Student: How does a nanobody grip a surface where aromatic rings, which favor burial, lie among charged side chains, which need water or a partner? The target is ThiS, a bacterial thiamine biosynthesis protein.

Its sequence is: MPSVHLTRHLYTFFPHLEGQTIVVEASTAGEVVAALERLAPGIGFYICDERGRLRTHVNIFVGKQMIRDRKGLTDAVAADDEVHILQALSGG

The starting nanobody is: QVQLVESGGGLVQAGGSLRLSCAASGFTFSDYIVAWFRRAPGKEREFVAAIRGDTDSTFYTDSVKGRFTISRDHAKNTVSLQMNSLRPEDTAVYYCAARRISSSIPGDMKYWGQGTRVTVSA

Structure prediction before any mutation:
């Protein structure tokens, strides 16, 4: 199961997730976000826009590589991958 | 047929309050998560607040926490956003949206209102 690491800003809204190793059943970036929503209902509002696309200020990395499909979130995620969800504070 | 209708927008001075309301027809809120989004001029639409219809759990973007309160009226099948201590940067069109709680896809906000304008003058 891939592991998920959230930026500190997201822990402001979901403090019970801070300090934990988050592992999910997922094989795409979109499935990672869906799994996070199941674990912490409402977290998806901070990651995706109203059309299901990755928010402009948010980046998802699978390992060291930023995902390529911000619209469909179809990028593959393997069971040994570390997924990082980062928020750029400068509006980026 | 599901419809959402917002009301309660208007012009208010900074420091004032407004209460937005979202009335639903065609479903009850108990199976849905209902959210408010806003779009300020020249900016992207952003999440403001949400409430889960099954647990009444609430969620807020950081900039409104402590000032805005989302709630629902079970008898009237409405969701309200009480906005206190308003600031000029809260000026936006506010949209009510809903999706089923069972959907794990955040962007599957299936139903949208037309929006209500809020203007906060300095």
């Amino acid at each position: 199961m891939p592991s998920v690491h959230l930026t500190r800003h997201l822990y402001t809204f979901f403090p019970h997730l801070e300090g934990q190793t988050i592992v999910v059943e997922a094989s795409t970036a979109g499935e990672v976000v869906a799994a996070l929503e199941r674990l912490a209902p409402g977290i998806g509002f901070y990651i995706c826009d109203e059309r299901g696309r990755l928010r402009t200020h948010v980046n998802i990395f699978v390992g060291k590589q930023m995902i390529r499909d911000r619209k469909g979130l179809t990028d593959a995620v393997a069971a040994d991958d570390e997924v990082h969800i980062l928020q750029a504070l400068s509006g980026g | 047929q599901v419809q959402l209708v917002e009301s309660g927008g208007g012009l208010v001075q900074a420091g004032g309050s407004l209460r937005l309301s979202c009335a639903a027809s065609g479903f009850t809120f108990s199976d849905y998560i209902v959210a408010w989004f806003r779009r300020a001029p020249g900016k992207e639409r952003e999440f403001v607040a949400a409430i889960r219809g099954d647990t009444d759990s609430t969620f807020y973007t950081d900039s409104v926490k402590g000032r805005f309160t989302i709630s629902r009226d079970h008898a009237k099948n409405t969701v309200s956003l009480q906005m206190n201590s308003l600031r000029p940067e809260d000026t936006a069109v506010y949209y009510c949206a809903a999706r089923r709680i069972s959907s794990s896809i955040p962007g599957d906000m299936k139903y949208w209102g037309q929006g209500t304008r809020v203007t906060v003058s300095a």

Tutor: It has to accommodate both kinds of chemistry. All the structures and binding effects here are computed, not measured in a laboratory. Numbering runs sequentially along each chain, without an antibody scheme.

Student: The start has no reliable pose, so its contacts are unknown. Would you expect R52V in the binder's CDR2 loop, with M109H in CDR3, to loosen its hold?

Tutor: Yes, it is predicted to loosen. The swaps remove a positive charge and a flexible hydrophobic side chain, but the pose stays uncertain, so contacts cannot explain the loss.

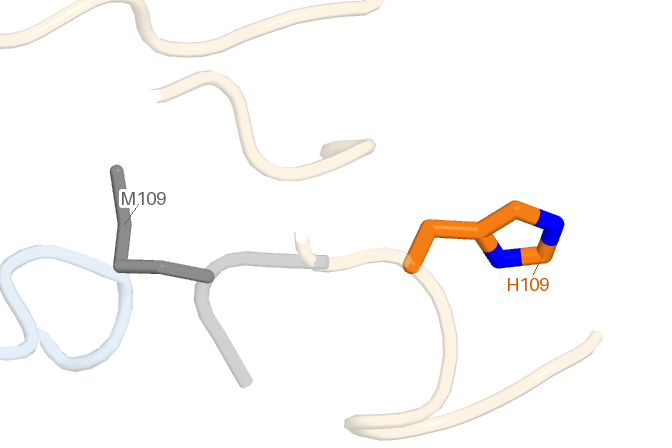
M109H, with the old binder laid onto the new pose and no target residue near enough to draw; close-ups show old side chains gray, new ones orange and target residues blue. Throughout, dashed lines are the polar contacts of just the one model drawn; the discussion ignores those that don't recur across predictions.

Student: Say what I101L and S104D, both in CDR3, do to the interaction.

Tutor: Nothing notable, by prediction. There is still no dependable pose, and the start remains the working design.

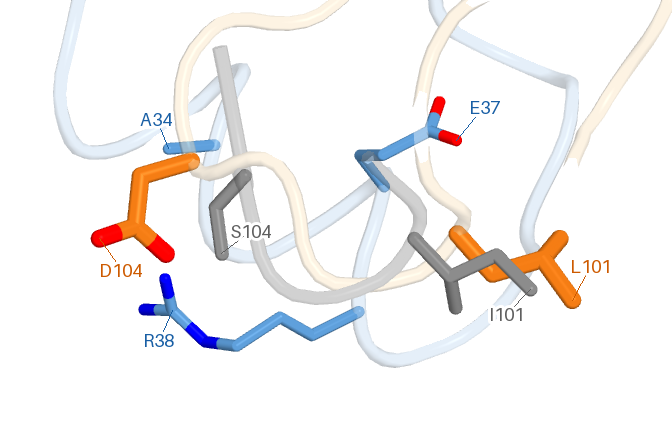
S104D and I101L, with target Ala34, Glu37 and Arg38.

Student: How should R52E alone be ranked against the working design?

Tutor: Below it in predicted binding. The pose is unresolved, but this single charge reversal suggests that the binder's arginine is useful.

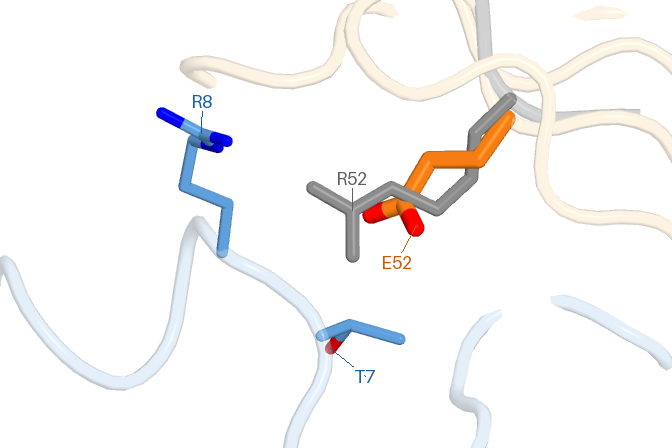
R52E, with the old binder laid onto the new pose, and target Thr7 and Arg8.

Student: Would you expect I101L with D108W, also in CDR3, to loosen the hold?

Tutor: No, the modelled hold tightens, and this becomes the working design. A pose emerges, with binder Leu101 grazing target Pro41 and binder Trp108 brushing target Asp49 and Glu50. Removing an aspartate near two acids may relieve repulsion, though neither swap is isolated.

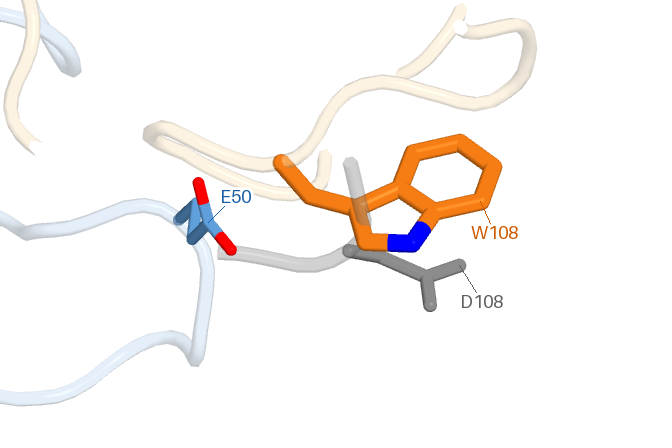
D108W, with target Glu50.

Student: Binder Arg52 now rests on target Pro41, and binder Ser104 on target Arg38. Say what R52E with S104D does to the interaction.

Tutor: It greatly loosens the predicted interaction, and the pose becomes uncertain. I suspect R52E, which is also unfavorable alone.

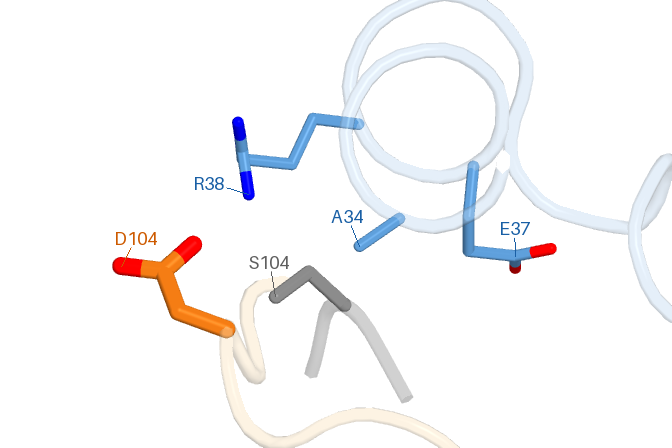
S104D, with the variant laid onto the earlier design's pose, and target Ala34, Glu37 and Arg38.

Student: Binder Ile105 in CDR3 makes no lasting target contact. How should I105R rank?

Tutor: Above the working design in predicted binding, so it is carried forward. Arginine finds no steady partner either, leaving the gain unexplained by contacts.

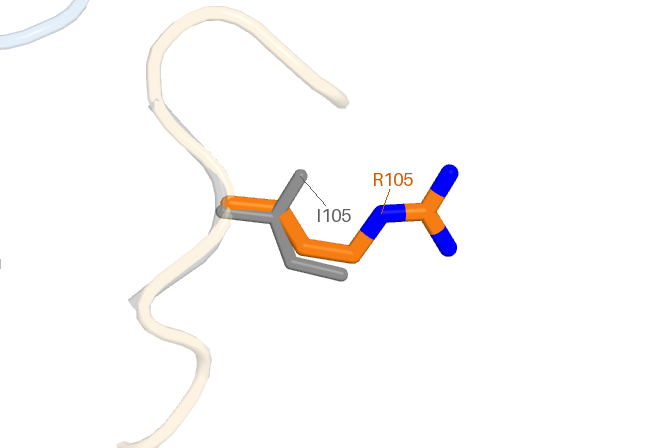
I105R, with no target residue close enough to draw.

Student: Would you expect S104H, replacing the serine against target Arg38, to loosen the hold?

Tutor: No, the computed hold is about unchanged. Histidine also lies against that arginine, suggesting room for a larger side chain. Serine stays.

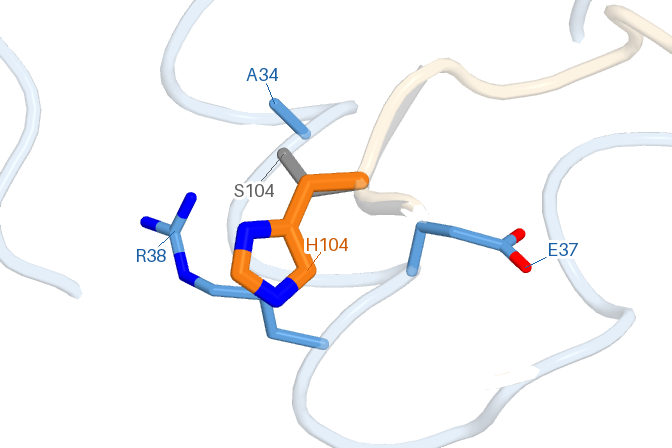
S104H, with target Ala34, Glu37 and Arg38.

Student: Binder Ile33 in CDR1 meets target Phe45, while binder Phe59 in CDR2 covers target Phe14, Gly42 and Tyr46. Say what I33P with F59I does.

Tutor: It sharply loosens the predicted interaction, leaving no trustworthy pose. Proline may distort CDR1, and isoleucine lacks the flat ring that suits aromatic neighbors. Either could be responsible.

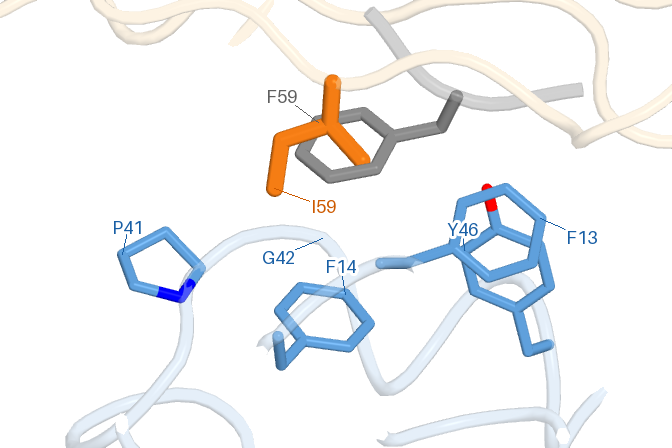
F59I, with target Phe13, Phe14, Pro41, Gly42 and Tyr46.

Student: In CDR3, Leu101 grazes target Pro41, and Gly107 skims target Gly44, Phe45, Cys48, Asp49 and Glu50. How should L101Q with G107M rank?

Tutor: Far below the working design in predicted binding, with no settled pose. A glycine so near the target may leave little room for a side chain, although making position 101 polar could also hurt.

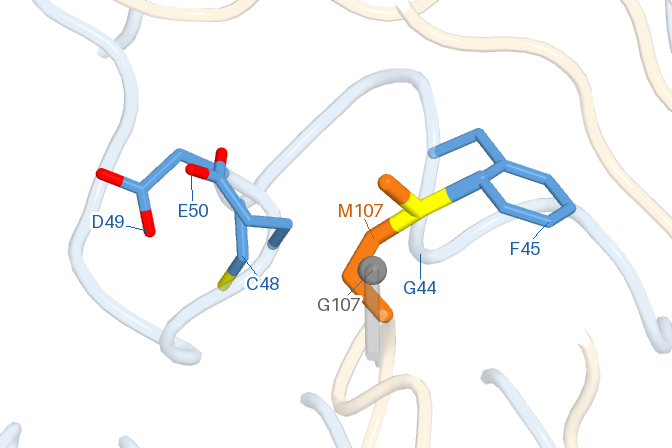
G107M, with target Gly44, Phe45, Cys48, Asp49 and Glu50.

Student: Binder Arg99 in CDR3 forms a salt bridge with target Glu37. Would you expect R99N, with G107N at that same glycine, to loosen the hold?

Tutor: Yes, the predicted hold loosens greatly, and no reliable pose remains. Neutral asparagine cannot replace the charge pair, and at 107 it may crowd the surface. The two effects cannot be separated.

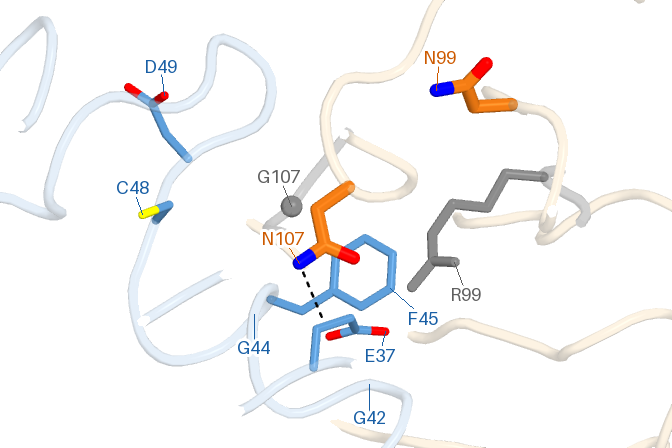
G107N and R99N, with target Glu37, Gly44, Phe45, Cys48 and Asp49.

Student: Binder Gly107 and Trp108 both lightly touch target Asp49 and Glu50. Say what G107F with W108L does.

Tutor: It loosens the modelled interaction severely. Phe107 presses on target Cys48 and Glu50, while Leu108 just reaches Glu50. Binder Ala35 gains contact with target Phe45, but binder Pro106 loses target Cys48. The ring may displace the loop, though each of these glycine swaps comes with a second change.

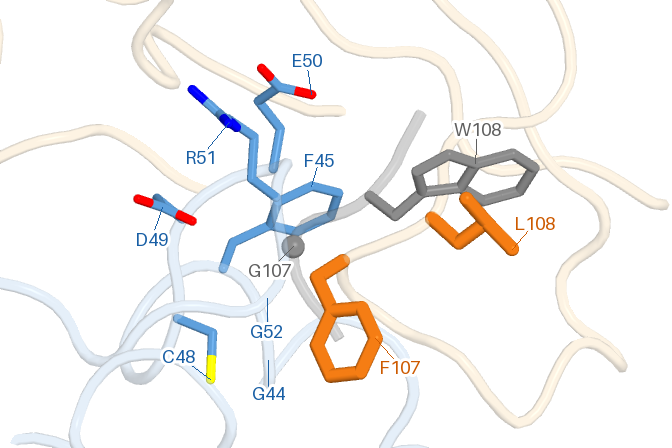
G107F and W108L, with target Gly44, Phe45, Cys48, Asp49 and Glu50.

Student: Binder Arg52 lies against target Pro41 and hydrogen-bonds to its backbone. How should R52H rank?

Tutor: Far below the working design in predicted binding. Histidine keeps the packing but loses the hydrogen bond, probably for lack of reach. Binder Phe59 trades target Tyr46 for Pro41, and binder Glu44 leaves both its salt bridge with target Arg53 and its like-charged neighbor, target Asp49. Binder Asp62 now meets target Phe13, and binder Arg105 bonds to the backbone of target Arg51. Arg52 thus seems to help position the whole interface.

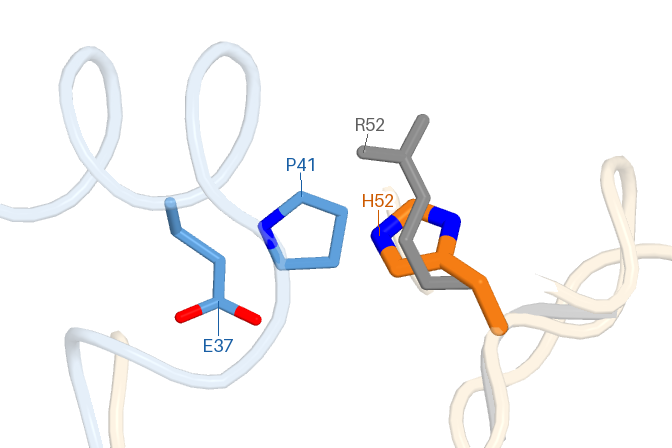
R52H, with the old binder laid onto the new pose, and target Glu37 and Pro41.

Student: In CDR3, Pro106 nestles among target Val33, Ala34, Gly44 and Cys48, and Ser104 meets target Arg38. Would you expect S104K with P106F to loosen the hold?

Tutor: Yes, the prediction is a much looser hold, without a dependable pose. Lysine may repel the target's arginine, and phenylalanine may fit poorly in proline's place.

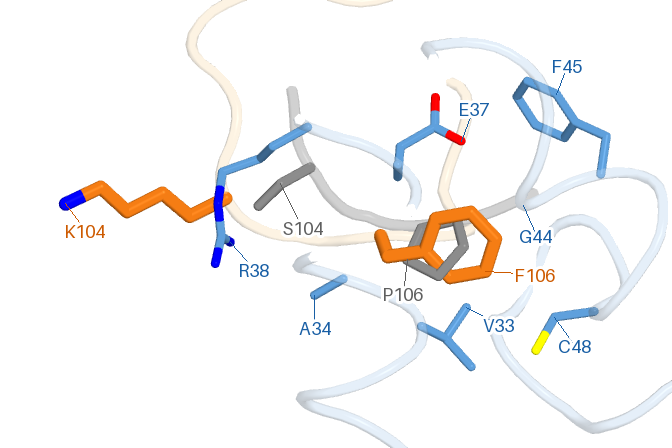
P106F and S104K, with target Val33, Ala34, Arg38, Gly44 and Cys48.

Student: Binder Ser57 in CDR2 has no steady contact, and Ser103 in CDR3 grazes target Glu37. Say what S57I with S103D does.

Tutor: It tightens the predicted interaction, and both swaps join the working design. Ile57 has no regular partner, and Asp103 still grazes target Glu37, now a like charge. These contacts do not explain the gain.

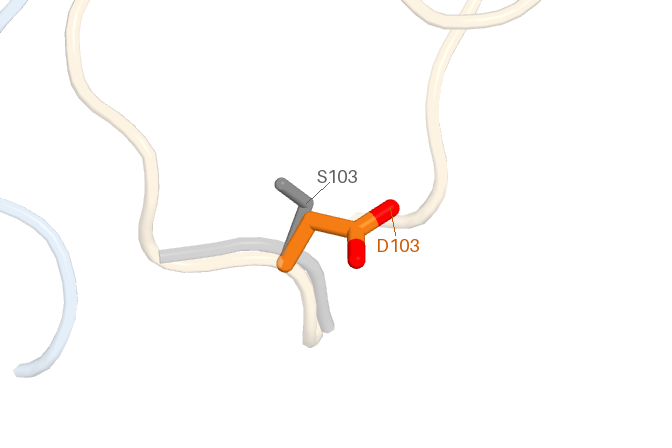
S103D, with no target residue close enough to draw.

Student: Binder Leu101 now sits against target Pro41, while Trp108 brushes target Asp49 and Glu50. How should L101V with W108Y rank?

Tutor: Far below the working design in computed binding. Both replacements keep those contacts, while binder framework residue Phe37 shifts from target Phe45 to Glu50. Smaller side chains may let the interface settle differently, at the expense of aromatic packing, but neither swap can be singled out.

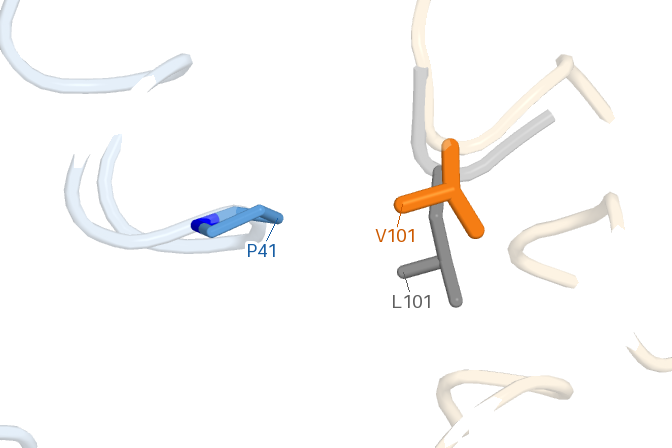
L101V, with target Pro41.

Student: Binder Val34 in CDR1 has no stable target contact. Ser104 now touches target Ala34 and Arg38, hydrogen-bonding to the latter. Would you expect V34M with S104D to loosen the hold?

Tutor: No, the predicted hold is about the same, and neither is kept. Met34 finds no steady partner, while Asp104 retains the packing and forms a salt bridge with target Arg38. The cost of drawing a charge out of water may offset that pairing.

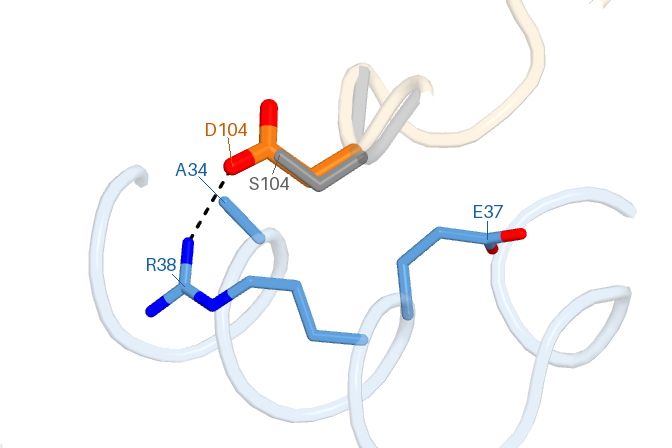
S104D, with target Ala34, Glu37 and Arg38.

Student: Say what P106F alone does, replacing the proline against target Val33, Ala34, Gly44 and Cys48.

Tutor: It greatly loosens the modelled interaction. The ring touches target Glu37 and keeps only Cys48 of the old partners. Binder Ala35 gains target Phe45 and binder Phe37 gains target Glu50, without compensating. Proline's compact shape or rigid backbone probably matters.

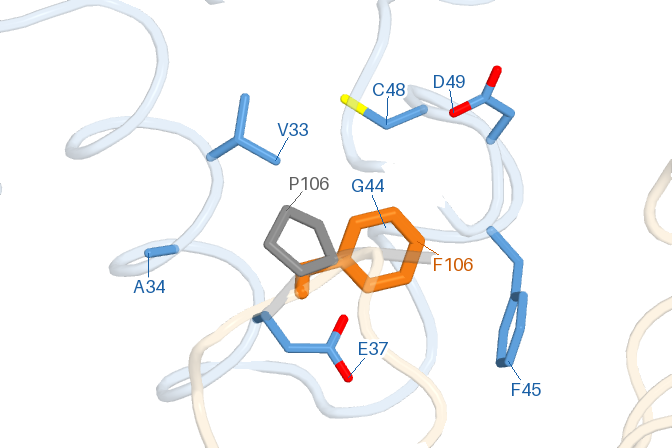
P106F, with target Val33, Ala34, Glu37, Gly44 and Cys48.

Student: Binder Asp103 only grazes target Glu37. How should D103N rank when paired with P106I at that same proline?

Tutor: Far below the working design in predicted binding. Asn103 has no steady contact, and Ile106 meets target Val33, Glu37 and Cys48 but misses Ala34 and Gly44. Binder Ala35 and Ser104 gain target Phe45 and Glu37 respectively, while binder Arg52 loses its hydrogen bond to target Pro41. This fits a need for proline's shape, though D103N may contribute.

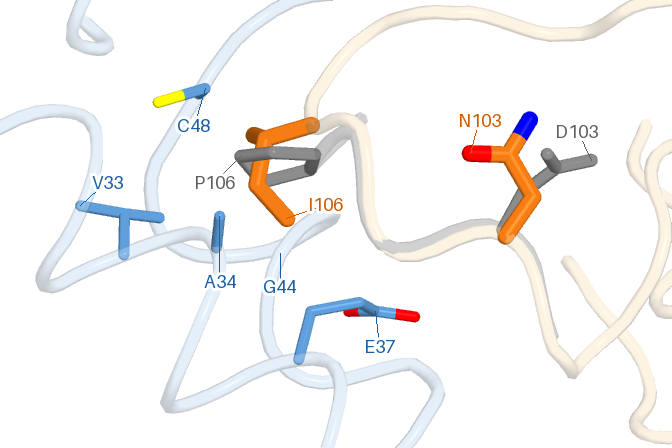
P106I and D103N, with target Val33, Ala34, Glu37, Gly44 and Cys48.

Student: Which design comes out best overall?

Tutor: The one carrying S57I, I101L, S103D, I105R and D108W. It is predicted to bind far better than the start, with a confidently modelled interface.

Its sequence is: QVQLVESGGGLVQAGGSLRLSCAASGFTFSDYIVAWFRRAPGKEREFVAAIRGDTDITFYTDSVKGRFTISRDHAKNTVSLQMNSLRPEDTAVYYCAARRLSDSRPGWMKYWGQGTRVTVSA

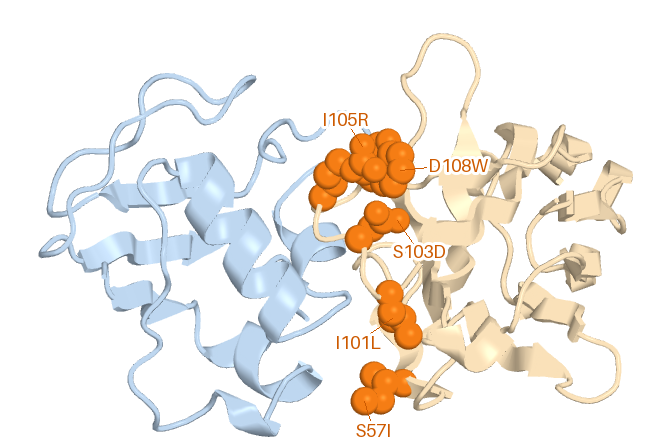
The whole final complex, with the target pale blue, the binder pale orange and side chains that differ from the start as orange spheres.

Student: What does this target want from a binder?

Tutor: The predictions favor hydrophobic cover for its aromatic rings. Binder Ile33, Phe37, Phe47, Ala50 and Met109 surround target Phe45, and binder Phe59 covers target Phe14 and Tyr46. They also favor a long hydrogen-bond donor, binder Arg52, reaching the backbone of target Pro41, with binder Leu101 packed against the same residue. Binder Arg99, Arg45 and Glu44 pair with target Glu37, Glu50 and Arg53 respectively, though none of these bridges is tested alone.

In CDR3, they favor compact proline at 106 and, less certainly, glycine at 107 and tryptophan at 108. Position 104 appears to tolerate serine, histidine or aspartate. They argue against replacing Arg52, adding bulk at 106 or 107, or trimming the hydrophobic side chains at the interface, and an extra contact or salt bridge is no guarantee of better predicted binding.